# Designing an antibody Fv against a winged helix protein

The target was a winged helix DNA-binding domain-containing protein from Porphyromonas, possibly just one domain of it. The site was mostly helical, with contributions from loops and a strand.

Target sequence: MLEPLNPLFMSELRLAIMSILIAVEEADFLYIKEQTGATAGNISVQLDKLSSAGYIEIEKGFSGKRTRTTCRVTEEGSRAFQAHFEVLKTYFDTGSK

Starting Fv: VH: QVQLQESGAEVMKPGASVKISCKATGYTLTDYVMEWMKQRPGGGLEYIGEIDPSNGDTYYNEKFKGKATFTADTSSNTAYMQLSSLTSEDSAVYYCARRDIFGTYWGQGTTLTVSS VL: DIELTQSPATLSVTPGDSVSLSCRASQSIGDDLHWYQQKSHEPPRLLIKYADTLESGIPSRFSGSGSGTDFTLSINSVETEDFGMYFCGQSYSMPWTFGGGTKLEIK

This is the structural model for those sequences.
């Protein structure tokens, strides 16, 4: 029986954000916005969800007079992302020999 | 204390335009996205869209493209929504709201009545 | 767009009763579902975020459950201050959408 995929990563934007953060370990909000093309409001909502799940850490600080939001993947987030792909691989294997 | 103060109730004729303001106090407007919602009597909320006041980027729900236009004035710490070509379907309470990971803040609502 | 369908439209109860309000999504949204209370002439107030997490300051008689497409808000022993409108809202994908509401009224 196929295991269910992690619902958090079934959101296209949350998947994209995690992919970015796994690759670079730490990114600020503007980088995530540029790479995903998503609106600022959508990114903010999905970052809140990922943080609530313990998959990322969010730090608000300043770059000059402007606020700067920086995100980094947690060890729990990295493990959850890996587990998600391991389950996904089984979905591709079920239909072959 | 974060507060969002909206402009007062409006009564308008069909075909007119109206501009609703949302003045932010307790924080700098450009630090957070501002969202706008519509609520008709007895109905649920509808998300109109958002503005990022730091650069003017906007998103409009497809239902409201051509109806709503968002702007922001950083010098007055105020966001605006203009509604054009008013019809009776535009009669509603309109809310501005700031949503972030640390909380959600709502304006008190602006009642718009469009009477023929 | 993700459609949220609330039922019943109206729920008439006596204070002290326990009730459940339903919200159904047109597609799976995980637990990205929130519950709001709205009283006359006020903006909505967040009660529960992410299906089951009670917001700070909300009485413990409120609880939420569900995931995927079916969600429930429960009120254990309704108090007179609880009468009003209740909405569900989703944050899974834009545009954000809301249910049509359930009116909780005194019998």

HC and LC denote the antibody's heavy and light chains, each numbered sequentially. All structures and all verdicts on binding came from computation rather than measurement. Each design was built on the baseline, the best so far, and compared with it.

## CDR-H2 and the target's Lys33 and Gly41

HC p.Asn55Asp scored about level with the baseline and was not retained. Asn55 had only grazed target Lys33, whereas the aspartate formed a salt bridge with it. HC Asp52 and Asp57 already paired with that lysine, so another carboxylate probably had little to add.

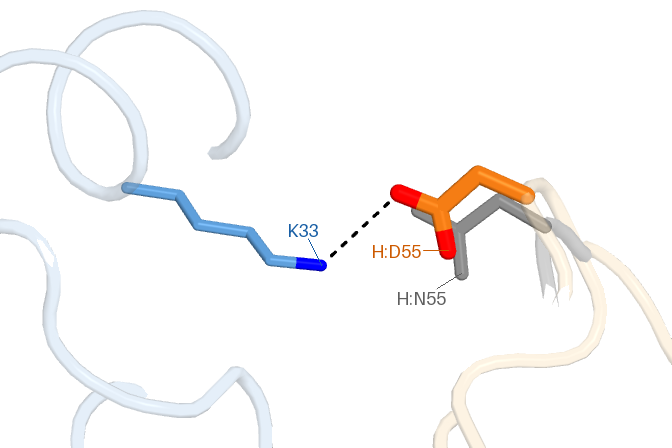
HC p.Asn55Asp beside target Lys33, with the old side chain gray, the new one orange and target residues blue, as in all close-ups. These views use one predicted model apiece and draw its polar contacts as dashes; only those that persist from model to model count as bonds in the text.

HC p.Glu50Tyr fell far below the baseline. Glu50 had hydrogen-bonded to the backbone of target Gly41, and with tyrosine the complex could not be modelled reliably. A carboxylate is a good partner for an exposed backbone amide, and a bulky ring may have been unable to take its place.

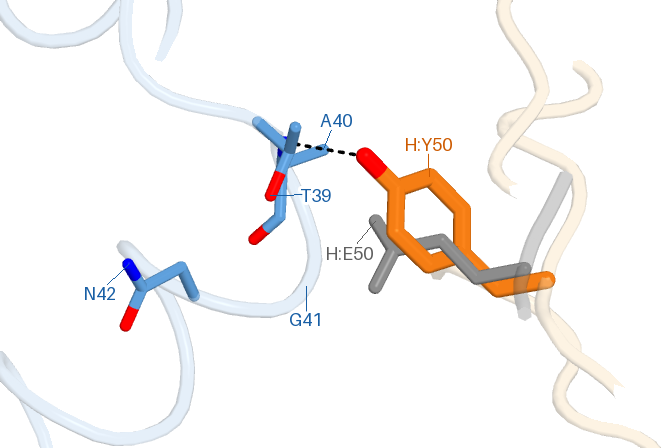
HC p.Glu50Tyr near target Thr39, Ala40, Gly41 and Asn42.

## The light-chain loops and the helical face

Together, LC p.Glu55Met and LC p.Tyr92Phe scored above the baseline, and both were carried forward. Position 55 made no consistent target contact with either residue. In CDR-L3, Tyr92 had hydrogen-bonded to the backbone of target Met10 and Ser11 and rested against Ser11, while Phe92 packed against both residues. Nonpolar contact with the methionine may have outweighed the lost hydrogen bonds, although the two changes were not separated.

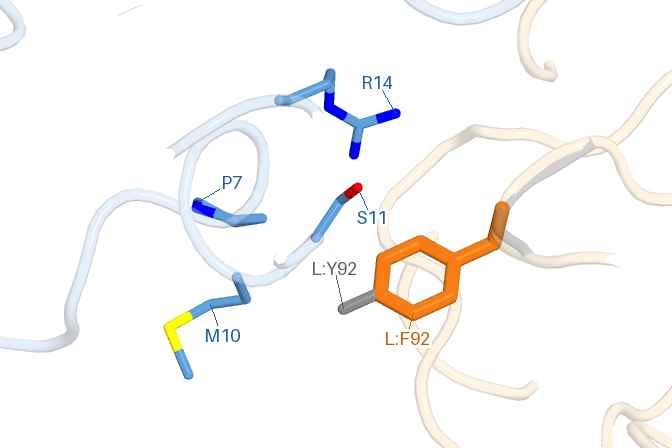
LC p.Tyr92Phe with target Pro7, Met10, Ser11 and Arg14.

The next design combined HC p.Ser54Gln with LC p.Tyr50Ala and outscored the baseline, replacing it. In CDR-H2, Ser54 had brushed target Arg66, and the longer glutamine lightly touched Thr67 too. In CDR-L2, Tyr50 had hydrogen-bonded to target Asp48 and the Lys49 backbone and packed against Lys49 and Ser52, whereas alanine merely skimmed Lys49.

Elsewhere, HC Ile101 and Phe102 lost their packing with target Ile58 and Lys60, respectively, and LC Lys49 lost a salt bridge to target Asp48. These losses did not explain the gain, which could not be assigned to either change.

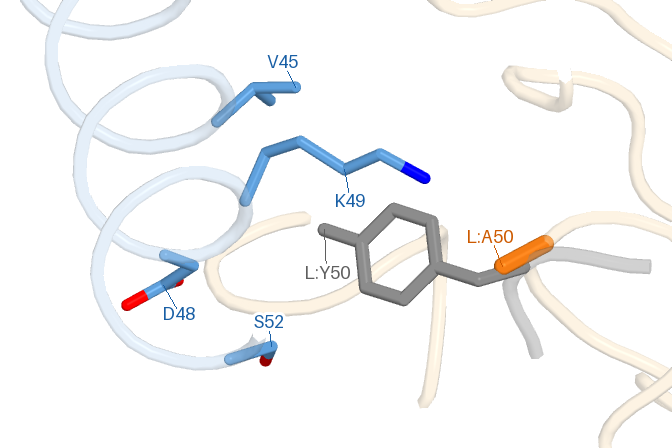
LC p.Tyr50Ala with target Val45, Asp48, Lys49 and Ser52.

LC p.Gly30Tyr with LC p.Ala50Tyr scored below the baseline. In CDR-L1, Gly30 had scarcely reached target Pro7, while Tyr30 lay against Pro7 and Met10. The restored Tyr50 recovered its hydrogen bonds and packing around target Asp48, Lys49 and Ser52. The heavy chain also gained contacts with target Lys33, Lys60 and Thr67. A more extensive interface thus did not mean better predicted binding.

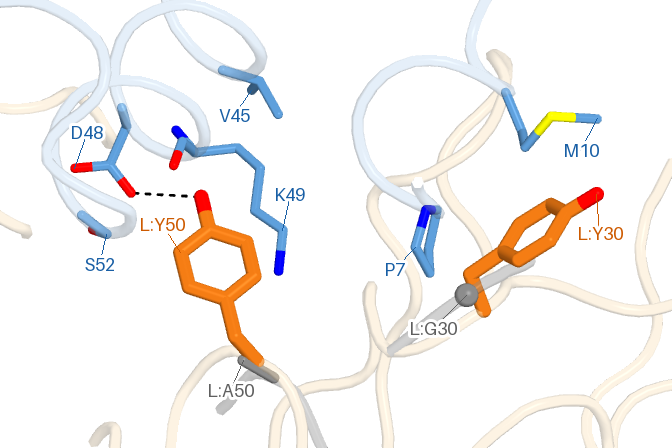
LC p.Gly30Tyr and LC p.Ala50Tyr with target Pro7, Met10, Val45, Asp48, Lys49 and Ser52.

Pairing HC p.Phe102Glu with LC p.Asp32Tyr put the design far below the baseline. Phe102, in CDR-H3, had lightly touched target Val45, and Asp32, in CDR-L1, had formed salt bridges with target Arg14 and Lys49. No dependable binding geometry emerged for the variant. Losing both bridges was a plausible cause, but a new charge near the nonpolar valine could also have contributed.

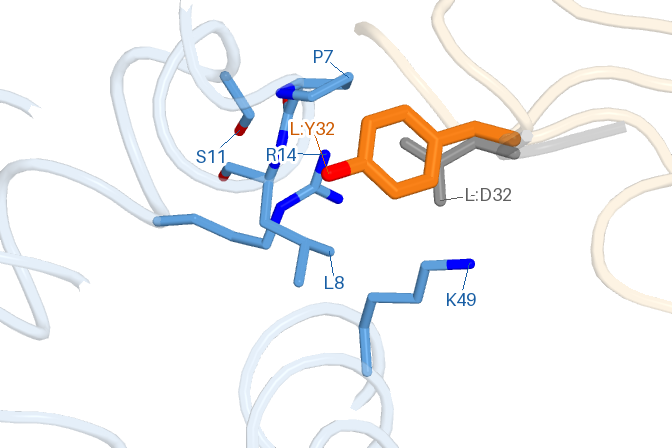
LC p.Asp32Tyr, superimposed on the earlier pose, with target Pro7, Leu8, Ser11, Arg14 and Lys49.

## CDR-H2 and CDR-L1

HC p.Glu50Asp plus HC p.Gln54Arg came in below the baseline. Glu50 had hydrogen-bonded to target Thr39 and the Gly41 backbone, but aspartate, one methylene shorter, made only glancing contact with Gly41. Arg54 remained as peripheral as the glutamine, brushing target Phe29 as well as Arg66 and Thr67. Insufficient reach at position 50 was a reasonable explanation, though a positive charge beside Arg66 might also have been unfavorable.

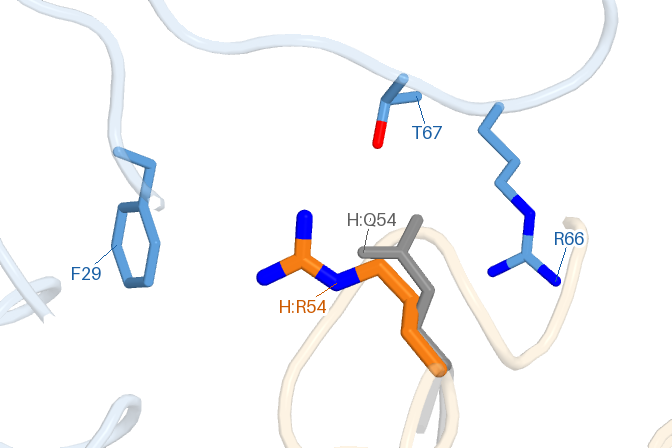
HC p.Gln54Arg with target Phe29, Arg66 and Thr67.

On its own, LC p.Gly30Tyr also scored below the baseline. The ring again packed against target Pro7 and Met10, and the heavy chain gained contacts with Lys33, Val45 and Thr67, while LC Met94 lost its packing against target Thr39. The contacts offered no clear explanation, but glycine's backbone freedom may have mattered to the loop. This change could have accounted for the earlier double-tyrosine result, leaving the effect of Tyr50 unresolved.

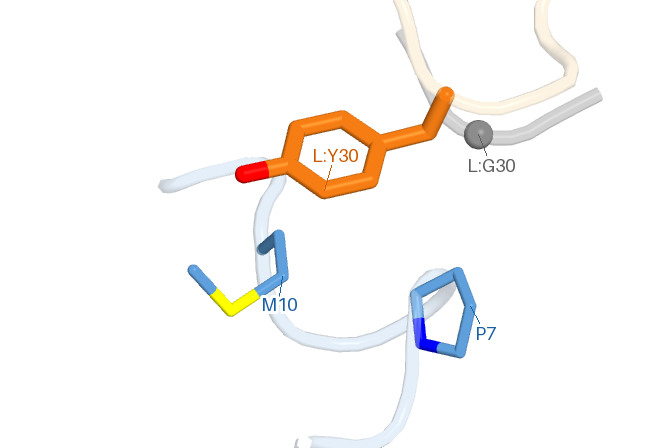
LC p.Gly30Tyr against target Pro7 and Met10.

LC p.Asp31Glu, next door, scored far below the baseline. Asp31 had formed a salt bridge with target Lys49, which the glutamate hardly touched. A bridge regained between LC Lys49 and target Asp48 did not compensate. Since the charge was unchanged, the extra methylene probably misplaced the carboxylate.

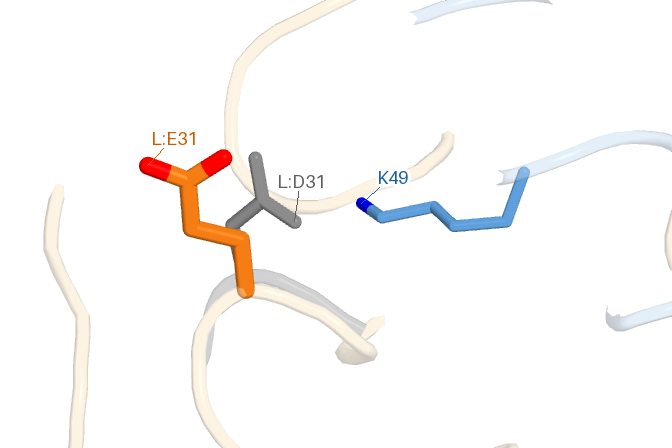
LC p.Asp31Glu beside target Lys49.

## Around the target's basic residues

A design carrying HC p.Asp31Thr and LC p.Phe92Lys landed far below the baseline. HC Asp31, in CDR-H1, had no persistent target contact in the baseline, whereas Phe92 had packed against target Met10 and Ser11. The variant's placement was too uncertain to interpret. Replacing that ring with a positive charge near target Arg14 was the likelier cause, though it was not tested alone.

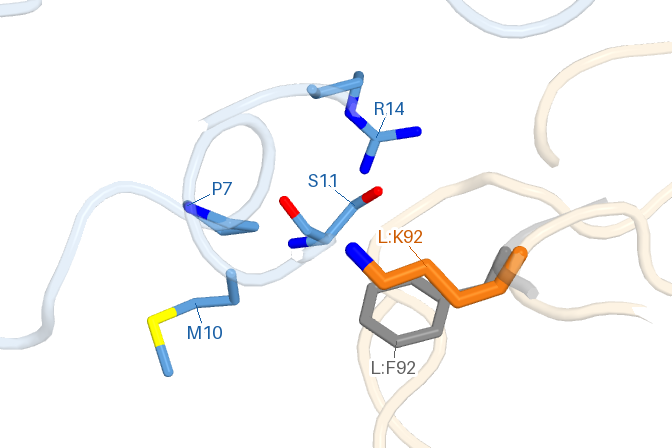
LC p.Phe92Lys, superimposed on the earlier pose, with target Pro7, Met10, Ser11 and Arg14.

With HC p.Asp57Asn, the design scored below the baseline. The salt bridge from this CDR-H2 position to target Lys33 dwindled to a faint contact. Asparagine is nearly the same size as aspartate but neutral, which suggested that the charge itself mattered.

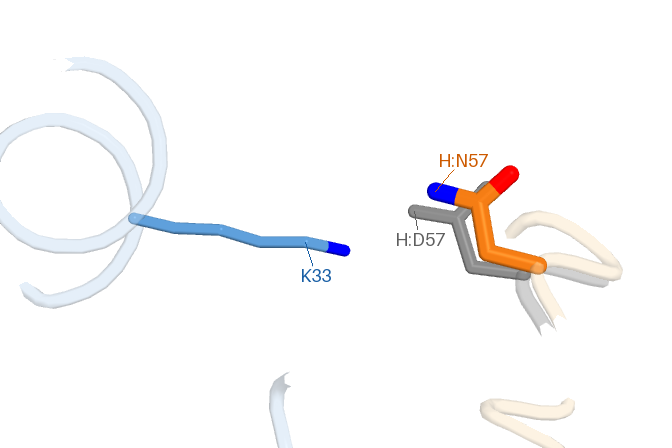
HC p.Asp57Asn beside target Lys33.

LC p.Asp32Tyr, now alone, dropped far below the baseline. It removed the carboxylate bridging target Arg14 and Lys49, and no credible bound arrangement was obtained. This change was therefore enough to produce a large loss without the HC Glu102 that had accompanied it earlier.

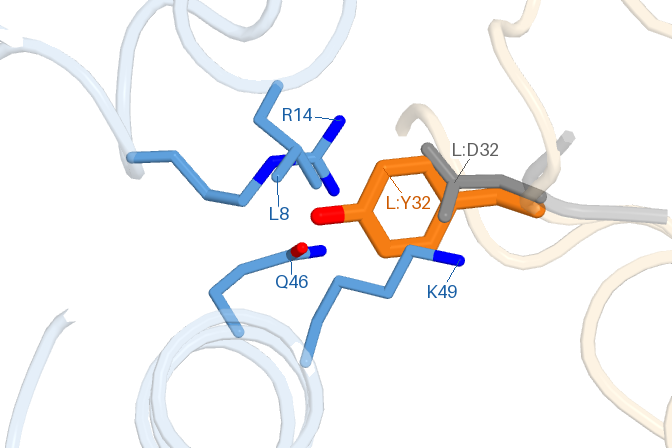
LC p.Asp32Tyr, superimposed on the earlier pose, with target Leu8, Arg14, Gln46 and Lys49.

HC p.Gln54Ser and LC p.Phe92Tyr, both returns to starting residues, together scored far below the baseline. Serine lost the glutamine's light contacts with target Arg66 and Thr67. Tyrosine hydrogen-bonded to the Met10 backbone and still lay against Ser11, but no longer packed against Met10. The result supported keeping Gln54 and Phe92 as a pair, without showing which mattered more.

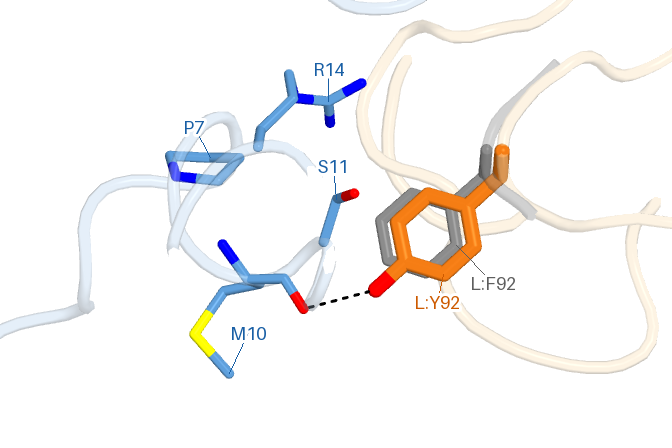
LC p.Phe92Tyr with target Pro7, Met10, Ser11 and Arg14.

LC p.Asp32Phe scored far below the baseline. As with tyrosine, the carboxylate serving target Arg14 and Lys49 was gone and the complex could not be placed reliably. The hydroxyl was thus unlikely to have been the problem: both rings added bulk and removed a charge suited to two basic neighbors.

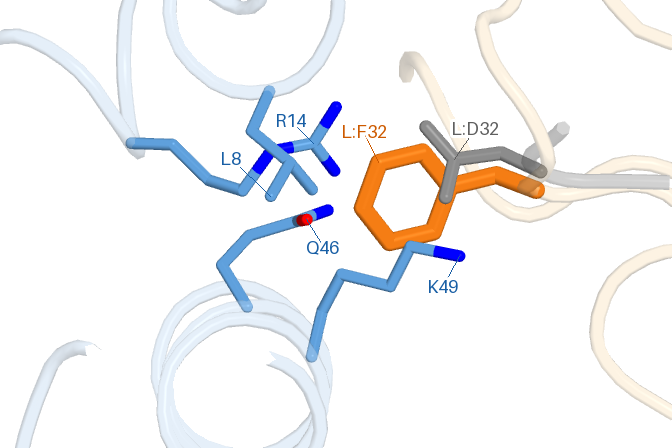
LC p.Asp32Phe, superimposed on the earlier pose, with target Leu8, Arg14, Gln46 and Lys49.

## CDR-H3 and CDR-L3 near the Asp48 helix

HC p.Asp100Gly scored above the baseline and was kept. Neither residue at this CDR-H3 position made lasting contact with the target. Elsewhere, LC Lys49 gained a salt bridge to target Asp48, and LC Met94 lost its packing against target Thr39. The benefit was presumably indirect, perhaps from a more flexible loop or from removing a negative charge that competed with Asp48 for the binder's basic side chains.

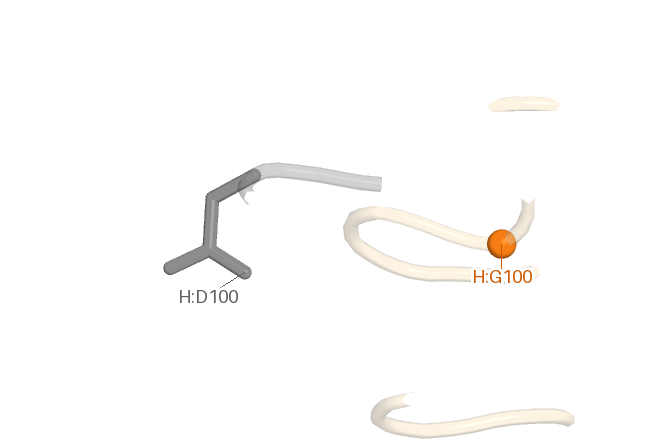
HC p.Asp100Gly, with the old binder superimposed on the new pose and no target residue near enough to draw.

Combining HC p.Asn55Asp with LC p.Ser91Asn gave a design that scored far below the baseline. Asn55 had grazed target Lys33, and Ser91, in CDR-L3, had hydrogen-bonded through its backbone to target Gln46. The variant yielded no trustworthy model of the complex. Asp55 had been neutral in the starting antibody, so suspicion fell on Asn91, whose larger side chain may have disturbed the loop, but it was never tested alone.

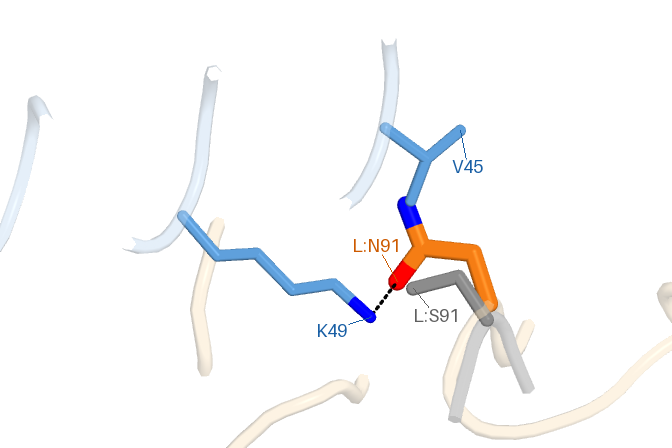
LC p.Ser91Asn near target Val45 and Lys49.

## What the target wants from a binder

The best design carried HC p.Ser54Gln and p.Asp100Gly, with LC p.Tyr50Ala, p.Glu55Met and p.Tyr92Phe. It scored far above the starting antibody, and its interface was predicted with confidence.

Final Fv: VH: QVQLQESGAEVMKPGASVKISCKATGYTLTDYVMEWMKQRPGGGLEYIGEIDPQNGDTYYNEKFKGKATFTADTSSNTAYMQLSSLTSEDSAVYYCARRGIFGTYWGQGTTLTVSS VL: DIELTQSPATLSVTPGDSVSLSCRASQSIGDDLHWYQQKSHEPPRLLIKAADTLMSGIPSRFSGSGSGTDFTLSINSVETEDFGMYFCGQSFSMPWTFGGGTKLEIK

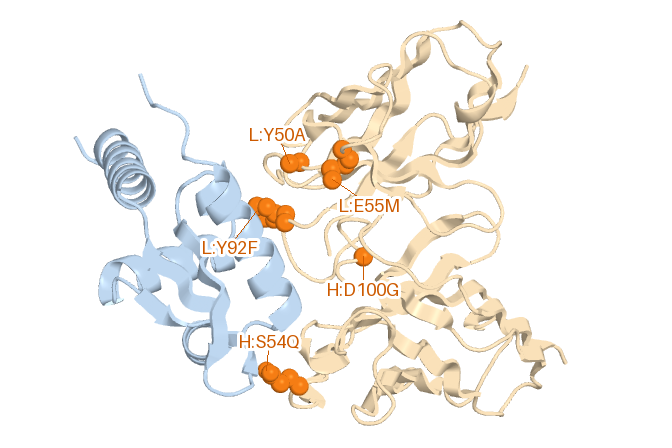
The final complex, with the target pale blue, the binder pale orange and side chains that differ from the start as orange spheres.

The predictions favored precisely placed carboxylates: LC Asp32 between target Arg14 and Lys49, LC Asp31 at target Lys49, HC Asp57 at target Lys33 and HC Glu50 at the target's Gly41 backbone. In the final model, target Asp48 paired with HC Arg99 and LC Lys49, with glycine preferred to aspartate at HC 100.

Around these charges, the modelled interface relied on packing. LC Phe92 covered target Met10 and Ser11, and HC Gln54 rested on target Arg66, a combination favored over tyrosine and serine. HC Val33, Tyr59 and Phe102, with LC Met94 and Trp96, covered the target's stretch from Thr39 to Asp48, although their side-chain preferences were not individually tested.

The predictions argued against aromatic rings at LC 32 or HC 50, tyrosine at LC 30, a longer acid at LC 31 and loss of charge at HC 57. With less certainty, they also disfavored a shorter acid at HC 50, lysine at LC 92 and asparagine at LC 91. Charge and reach were better guides to predicted binding than added contact alone.